Substitutions in a nanobody against a Duncaniella hydrolase

The target is a YqiA/YcfP family alpha/beta fold hydrolase from Duncaniella.

Target sequence: MTKKMNDIVENISDTLPVMMYLHGFMSGANGAKQRQLQRKFKGRYRVIAPELDADPDSSLEVINRAIREEHPEIIIGTSLGGFMALECESGDADVVIVNPCLFPKSQLAQWVGEEHTYFCKRLDGVQTYTLTQATLDKYGRYDAVQSVRDNAPRVSALCSTADDLLGDSHVEALTGLVWDSYFKVVDDFGHQCKDAGMTHLYDLLELVIDRRRRMGGSPRTTSVNPGRDR

Starting nanobody, numbered sequentially along its chain: QVQLQESGGGLVQAGGSLRLSCAKSGRSFDIQVMGWFRQAPGKEREFVAAIVDEDDVTNYADSVKGRFTILRDKGMNTAYLQMNSLEPEDTAVYYCAASFMGTKLPRRYKFWGQGTQVTVSS

The predicted pose of the binder on its target:
């Protein structure tokens, strides 16, 4: 009886378009942001959130498999998850990044060799993690800023100038690359997308959803930025 | 601008209990962790416990597991340390601290309280 009801609920949700959330460094699949997105978009999107580690190769493999299996229309990434959203095989999905960690090799270097506690409960029950230099060095194979250029029409961003962890690095790198109408810069939340940050994210997601509806999908890479004079 | 203030320290007999409180005032968007450290005379400051805001993930020093419990209020404006089965070796100044990352390393905590003395008599 319980298993049959779960199967029915799962089958109903399979008809919805998919939204994929990519969490940041030291977080996990079952964190607050994933749960908030599930509540906000109940009945409109099926929200999936793969559990990632700090190794970009293994995490991108997990993400790319989830993309091939679930075909998300929208991929949302916060912090290091923003990096992953830019580097995954996103196809025609809209990519929405929040306070992205665009330069992980430099921005995570300070934590190499130190044991840290995860921000949420991990699916495997492990509570701590130690980032290695070998893992960090793998990020040198990627160029997130170039990935924004390559995909700019379908990349949207929310950045806060009150992000004390990453400073202005994301605003500086994304200005002029992300279309003005889909680039929201605010000052009323920190690095973690909480409270006011979630409200801003919902507003940006509604703009993206509306654009997808109007255009029949994400904007093409040859599109001109409509909010900018040449 | 963040300020931390401990309270609840005092003198207690071995086997007894105390509850420490730490009030956080001022605003910082990027504090996700509140923790407790302690320093006995002539020793380095050592980790006791930490709690993360989002899921109440906790971490404890091995020496206090099962005896101490870290708690917090909604909004992470107050952290508590419930200390049971106290031993003379728990005698120290206890410091509240706040950080972005959950860690046992004191240097990663940006904000510190003034400390509260806990003395456990035999």
């Amino acid at each position: 009886m319980t298993k049959k009801m779960n199967d029915i609920v799962e089958n109903i949700s399979d008809t919805l378009p998919v939204m994929m959330y990519l969490h940041g460094f030291m977080s996990g699949a079952n964190g607050a942001k994933q749960r908030q997105l599930q509540r906000k978009f109940k009945g409109r999107y099926r929200v999936i959130a793969p559990e990632l580690d700090a190794d970009p190769d293994s995490s991108l493999e997990v993400i790319n498999r989830a993309i091939r299996e679930e075909h998300p229309e929208i991929i949302i990434g916060t912090s290091l998850g923003g990096f992953m959203a830019l580097e995954c095989e996103s196809g025609d999905a809209d990519v929405v990044i929040v306070n992205p960690c665009l330069f992980p090799k430099s921005q995570l270097a300070q934590w190499v060799g130190e044991e840290h506690t995860y921000f949420c409960k991990r699916l495997d029950g492990v509570q701590t993690y130690t980032l290695t230099q070998a893992t960090l060095d793998k990020y040198g194979r990627y160029d997130a800023v170039q990935s924004v250029r390559d995909n700019a029409p379908r990349v949207s961003a929310l950045c806060s100038t009150a992000d004390d962890l990453l400073g202005d690095s994301h605003v500086e790198a994304l200005t002029g690359l992300v279309w003005d109408s889909y680039f929201k810069v605010v000052d009323d939340f920190g690095h973690q997308c909480k409270d006011a940050g979630m409200t801003h994210l919902y507003d940006l997601l509604e703009l993206v959803i509306d654009r997808r509806r109007r255009m029949g999908g994400s904007p093409r890479t040859t599109s001109v930025n409509p909010g900018r004079d040449r | 601008q963040v300020q931390l203030q401990e309270s609840g320290g005092g003198l207690v007999q071995a086997g007894g209990s105390l509850r420490l409180s730490c009030a956080k005032s001022g605003r910082s968007f990027d504090i996700q962790v509140m923790g407790w450290f302690r320093q006995a005379p002539g020793k380095e400051r050592e980790f006791v416990a930490a709690i993360v805001d989002e899921d109440d993930v906790t971490n404890y020093a091995d020496s206090v597991k099962g005896r101490f419990t870290i708690l917090r209020d909604k909004g992470m404006n107050t952290a508590y340390l419930q200390m049971n089965s106290l031993e003379p070796e728990d005698t120290a100044v206890y410091y509240c601290a706040a950080s972005f990352m959950g860690t046992k390393l004191p240097r990663r905590y940006k904000f510190w309280g003034q400390g509260t003395q806990v003395t456990v008599s035999s």

All structures and binding changes here are predictions from a computational model, not measurements.

Round 1 makes three substitutions in the starting nanobody, our first reference: D53->S in CDR2, and R107->E and R108->K in CDR3. The new sequence is predicted to bind about as tightly as before. Positions 53 and 107 give up salt bridges to the target's K194 and E114, respectively. At 108, arginine reaches target residues Q110, W111 and E114, while lysine keeps only a hydrogen bond to the Q110 backbone. The contacts don't explain why these losses cost so little. The reference stays.

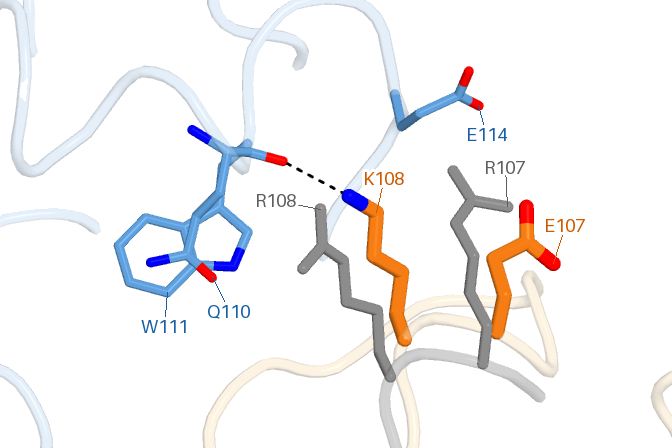
R108->K and R107->E near target Q110, W111 and E114, with old side chains in gray, new ones in orange and target residues in blue. Only one of the repeated predictions is pictured each time, with dashes for its possible hydrogen bonds; the text follows the consensus of the predictions, so the two can differ.

Round 2 pairs Q32->N in CDR1 with R107->K. By the model's reckoning, this variant is a stronger binder than the reference. Glutamine at 32 rests against the target's F119 and Q192; the shorter asparagine keeps F119 and hydrogen-bonds to target K194. Lysine at 107 preserves the salt bridge to target E114, so the new hydrogen bond looks the likelier cause, though this round can't separate the two substitutions. Both carry forward.

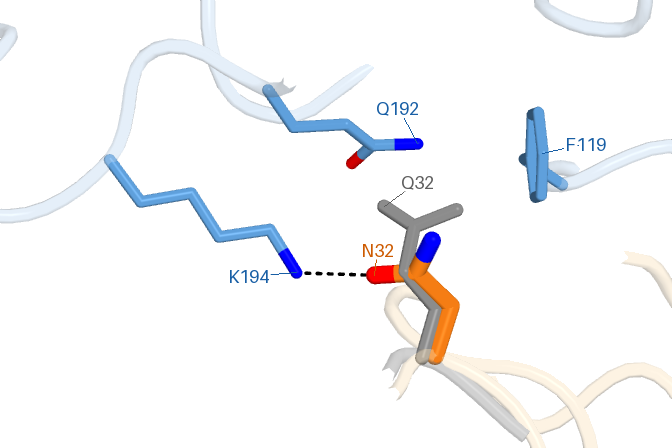
Q32->N beside target F119, Q192 and K194.

Round 3 tries R27->H in CDR1, and the computed strength of binding holds about steady. Neither side chain makes lasting contact with the target, which probably explains why the positive charge is dispensable. The reference keeps R27.

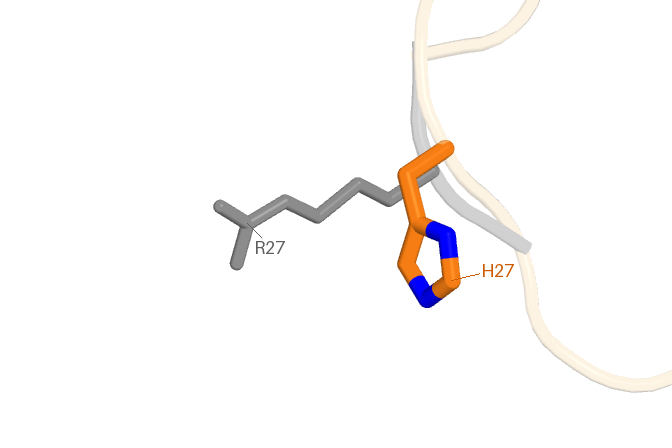
R27->H, with no target residue near enough to draw.

Round 4 combines D30->H in CDR1 with D55->M in CDR2. This sequence is predicted to bind far more loosely. D30 sits near the like charges of the target's D163 and D164, but it also nestles against target G190 and H191 and hydrogen-bonds to the H191 backbone. Histidine trades that for contact and a hydrogen bond with D164. Methionine at 55 still touches target C120 but loses the aspartate's salt bridge to target R35 and hydrogen bond to the target's K121 backbone. Either substitution could be responsible, and neither is kept.

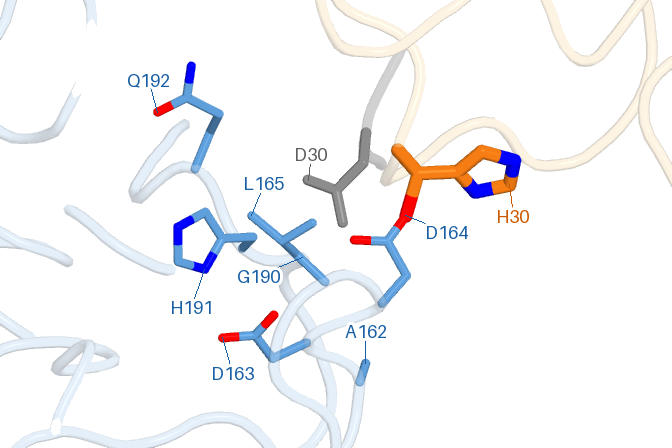
D30->H among target residues including D163, D164, G190 and H191.

Round 5 makes V52->N in CDR2. The model rates it about as good a binder as the reference. Valine leans on the target's T117 and F119, whereas asparagine hydrogen-bonds to the F119 backbone. This looks like an even exchange of nonpolar contact for a polar bond, and V52 stays.

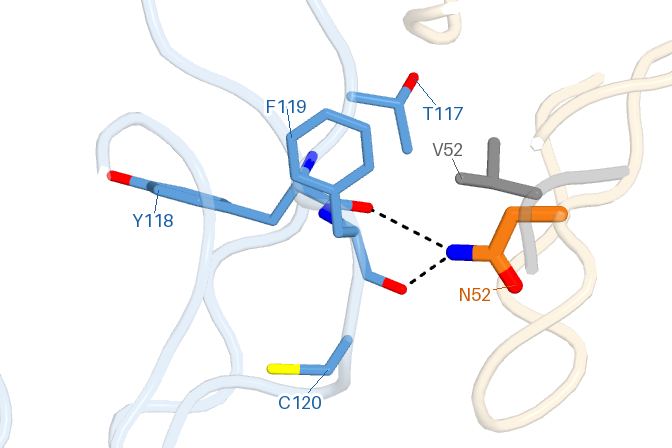
V52->N alongside target T117, Y118, F119 and C120.

Round 6 changes CDR1 with F29->H, D30->Y and N32->Q. Predicted binding strength shrinks sharply. F29 lies across the target's A162, D188, F189 and G190, and the smaller, more polar histidine only grazes the last two. Tyrosine at 30 touches target D164 but loses the hydrogen bond to the target's H191 backbone. Glutamine at 32 still bonds to target K194, so suspicion falls mainly on positions 29 and 30. All three substitutions are dropped.

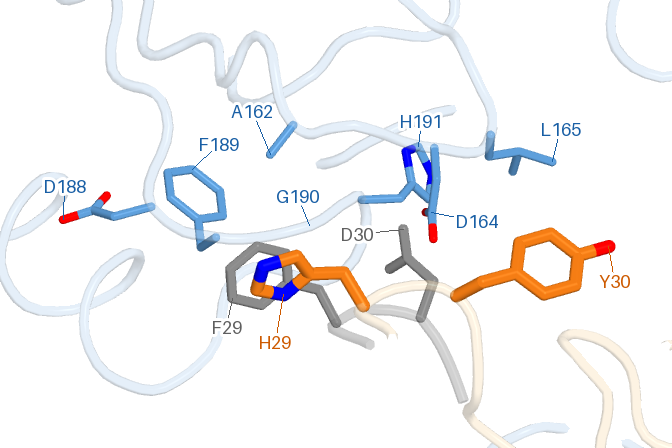
D30->Y and F29->H near target residues including A162, D164, F189, G190 and H191.

Round 7 tries N32->W, and the sequence is expected to bind more loosely. Tryptophan contacts the target's F119 and Q192 but gives up asparagine's hydrogen bond to target K194. A broad ring seems a poor replacement for a small amide that can accept a bond from lysine. N32 remains.

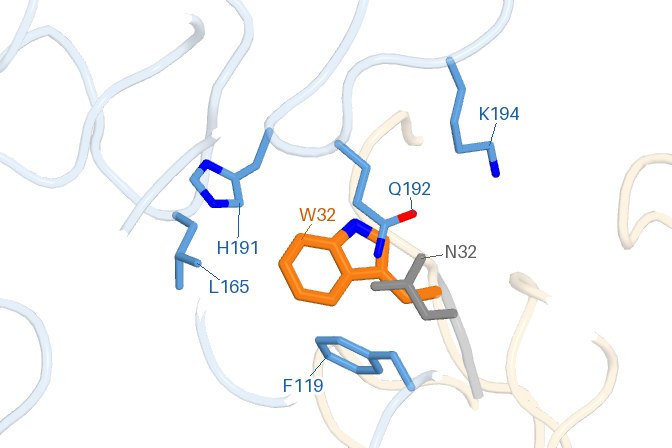
N32->W with target F119, L165, H191, Q192 and K194.

Round 8 joins V52->A to F100->Y in CDR3. In the model, this variant is a weaker binder than the reference. Alanine loses valine's contact with target T117 and only brushes target F119. Tyrosine at 100 meets the same target residues as phenylalanine: W111, F119, L165, H191 and Q192. The gap left at 52 is the more visible problem, although a cost from the added hydroxyl can't be excluded. The reference is unchanged.

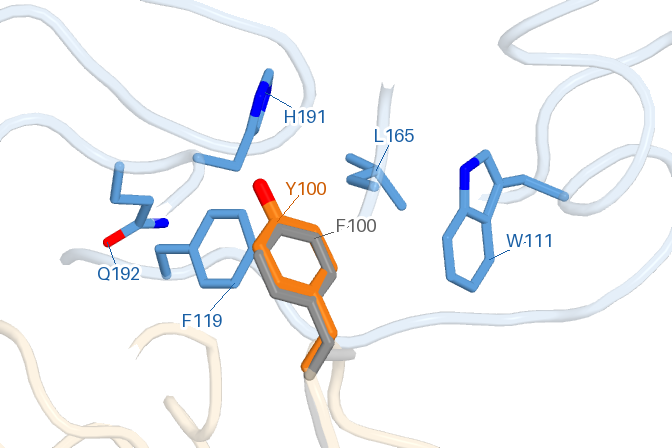
F100->Y among target W111, F119, L165, H191 and Q192.

Round 9 makes V52->L, and the predicted strength of binding grows. Leucine touches the same target residues as valine, T117 and F119, while the binder's F100 loses its contact with F119. The longer nonpolar side chain plausibly fills the space beside this target loop better. That fits the earlier rounds, where alanine loses contact and asparagine compensates with a hydrogen bond. L52 enters the reference.

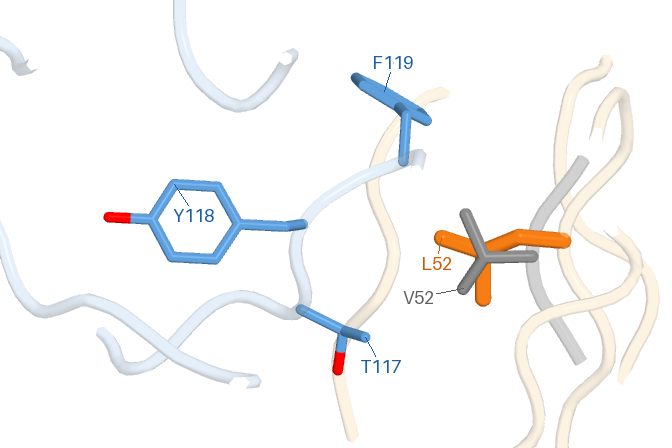
V52->L next to target T117, Y118 and F119.

Round 10 makes K107->R, and the sequence is predicted to bind with much the same tightness. Both positive side chains form the salt bridge to target E114. Their apparent equivalence supports the idea that Q32->N supplies the gain in round 2. The reference keeps K107.

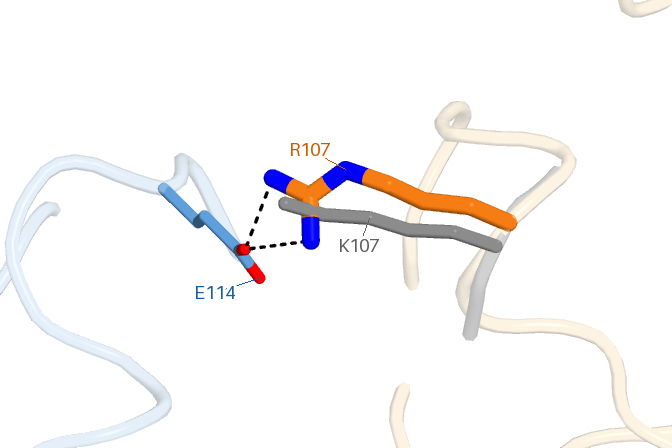
K107->R beside target E114.

Round 11 brings together S28->N, L52->N and L105->S, one in each CDR. The model judges the variant a weaker binder than the reference. Position 28 has no stable target contact either way. Asparagine at 52 leaves target T117 but still touches target F119 and hydrogen-bonds to the target backbone at Y118 and F119. At 105, leucine's contact with target E114 becomes a hydrogen bond from serine. The new polar bonds apparently don't repay the loss of the leucines, and nothing carries forward.

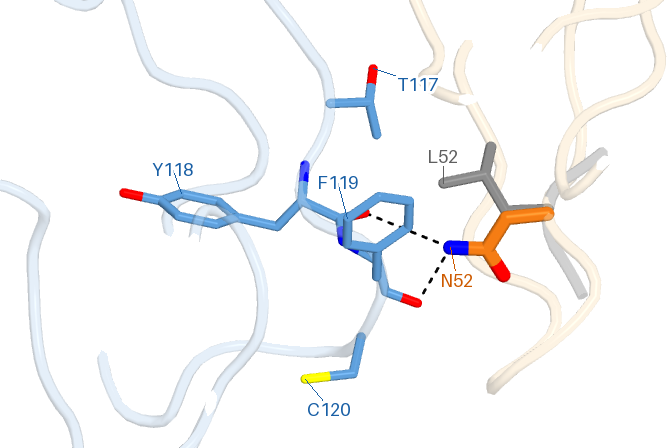
L52->N with target T117, Y118, F119 and C120.

Round 12 makes L105->S alone, and computed binding strength shrinks. Where leucine lies against target E114, serine now hardly reaches it. The binder's K107 also loses its salt bridge to E114, and its R108 loses a hydrogen bond to target Q110, though its T103 gains bonds to E114 and the target's E115 backbone. Leucine may help hold this stretch of CDR3 in place, and its loss could account for at least part of round 11. L105 stays.

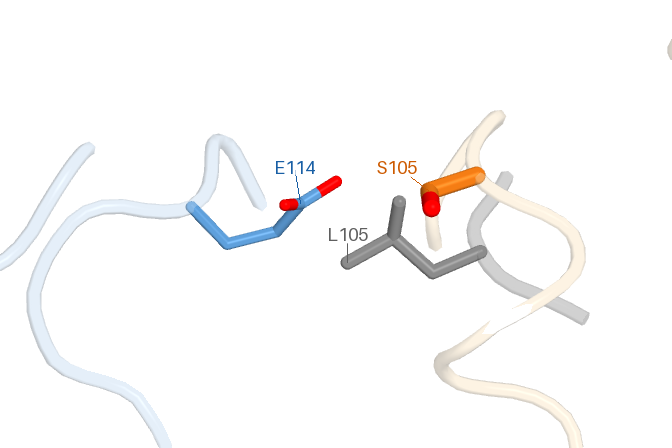
L105->S near target E114.

Round 13 combines D53->E and V57->I in CDR2 with R108->H. The sequence is predicted to bind far more loosely. Glutamate at 53 keeps the salt bridge to target K194, and isoleucine at 57 adds target K121 to valine's contact with target C120. Histidine at 108 merely touches target E114, losing arginine's salt bridge there and its hold on target Q110 and W111. That is the obvious loss, but lysine sheds much of the same in round 1 with no net penalty, so the contacts don't fully explain the drop. The reference stands.

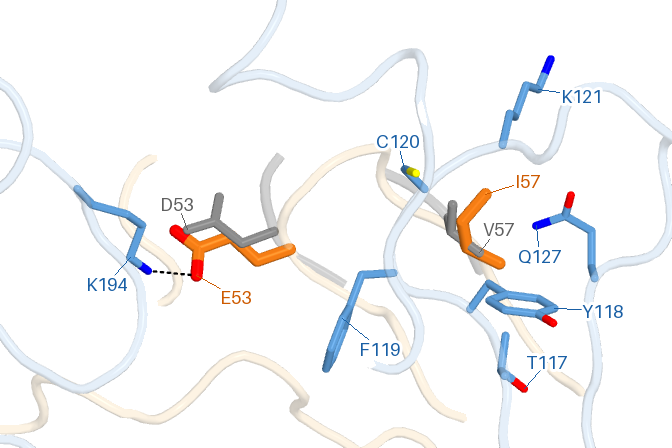
V57->I and D53->E near target residues including F119, C120, K121 and K194.

Round 14 pairs E54->F in CDR2 with G102->R in CDR3. By the model's estimate, this is a far weaker binder, and it can't be placed reliably on the target. In the reference, E54 only skims target A32, F119 and K194, while G102 bonds backbone to backbone with target T117. Either bulky newcomer might disturb the fit, but without a trustworthy structure that is a guess. Both are discarded.

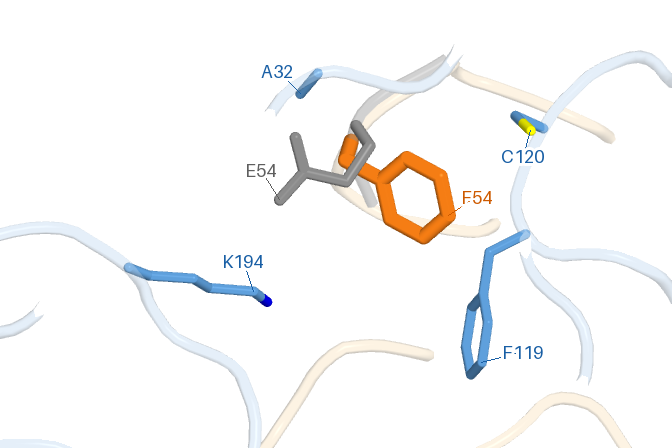
E54->F, with the variant laid onto the reference's pose, near target A32, F119, C120 and K194.

Round 15 makes L52->N, F100->Y and G102->I. Modelled binding strength grows. Isoleucine at 102 keeps glycine's backbone hydrogen bond to target T117 and also settles against that residue. Asparagine at 52 exchanges leucine's contacts for a bond to the target's F119 backbone. Tyrosine at 100 keeps target L165 and Q192, gains F119 and leaves target H191. The binder's T103 also picks up a hydrogen bond to the target's E115 backbone. Since N52 and Y100 appear in no earlier gain, I102 is a tempting explanation, perhaps covering T117 as position 52 lets go, but no variant isolates it. All three join the reference.

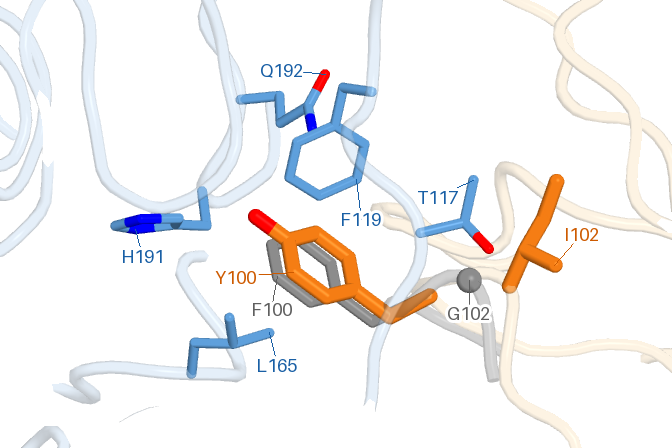
F100->Y and G102->I with target T117, F119, L165, H191 and Q192.

Round 16 tries N52->W with T103->L and R108->L in CDR3. This sequence is expected to bind far more loosely. Tryptophan contacts target F119 and Q192 but lacks asparagine's bond to the backbone. Leucine at 103 loses threonine's bond to the target's E115 backbone and only brushes target W111 and H116. Leucine at 108 abandons target Q110 and E114 and scarcely reaches W111. The binder's I102 also loses its backbone bond to target T117. Stripping out so many polar links probably explains the drop, though the blame can't be divided. None of the three is kept.

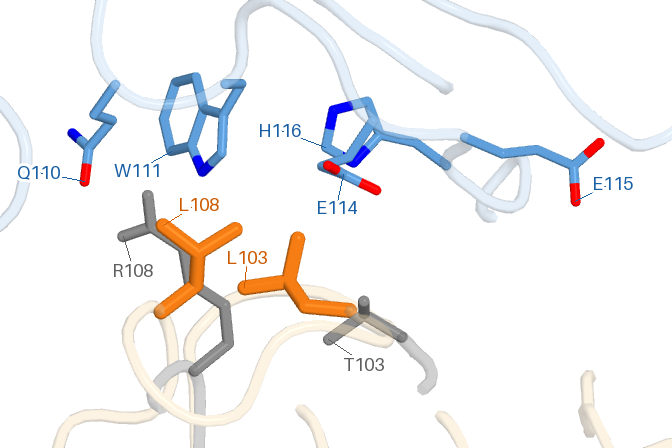
R108->L and T103->L beside target Q110, W111, E114, E115 and H116.

The best design overall is the reference from round 15. It differs from the start by Q32->N, V52->N, F100->Y, G102->I and R107->K, and it is predicted to bind far more strongly, with a confidently modelled interface.

Final sequence: QVQLQESGGGLVQAGGSLRLSCAKSGRSFDINVMGWFRQAPGKEREFVAAINDEDDVTNYADSVKGRFTILRDKGMNTAYLQMNSLEPEDTAVYYCAASYMITKLPKRYKFWGQGTQVTVSS

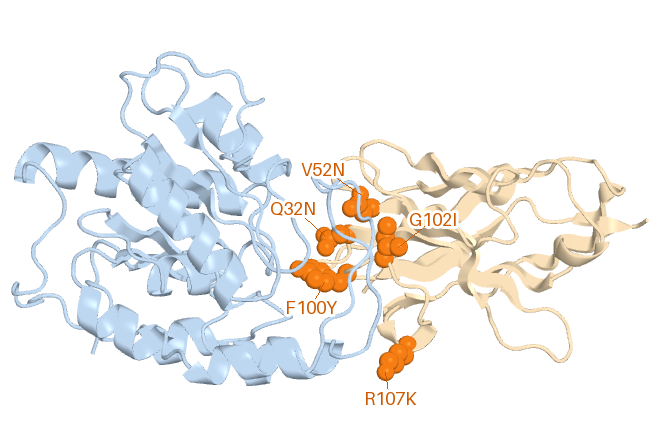
The whole final complex, with the target in pale blue, the binder in pale orange and side chains that differ from the start as orange spheres.

Along the target's stretch from Q110 to C120, the predictions favor close nonpolar contact mixed with hydrogen bonds to the backbone. In the binder, that means an aromatic ring at 100 and leucine at 105, alongside M101, which is never varied. Position 52 does well with leucine, or with asparagine when Y100 and I102 accompany it. T103 and R108 supply polar links that look worth keeping, and either lysine or arginine at 107 can pair with target E114.

Elsewhere, the predictions favor a small amide at binder position 32 to meet target K194. They also support keeping the binder's aromatic F29 and acidic D30 against the target loop around G190, and its D55 opposite target R35, though that evidence comes from combined substitutions. They argue against tryptophan at 32 and serine at 105, each of which weakens predicted binding alone. Alanine or tryptophan at 52, rings at 30 or 54, arginine at 102, leucine at 103, and histidine or leucine at 108 appear only in losing combinations and deserve caution.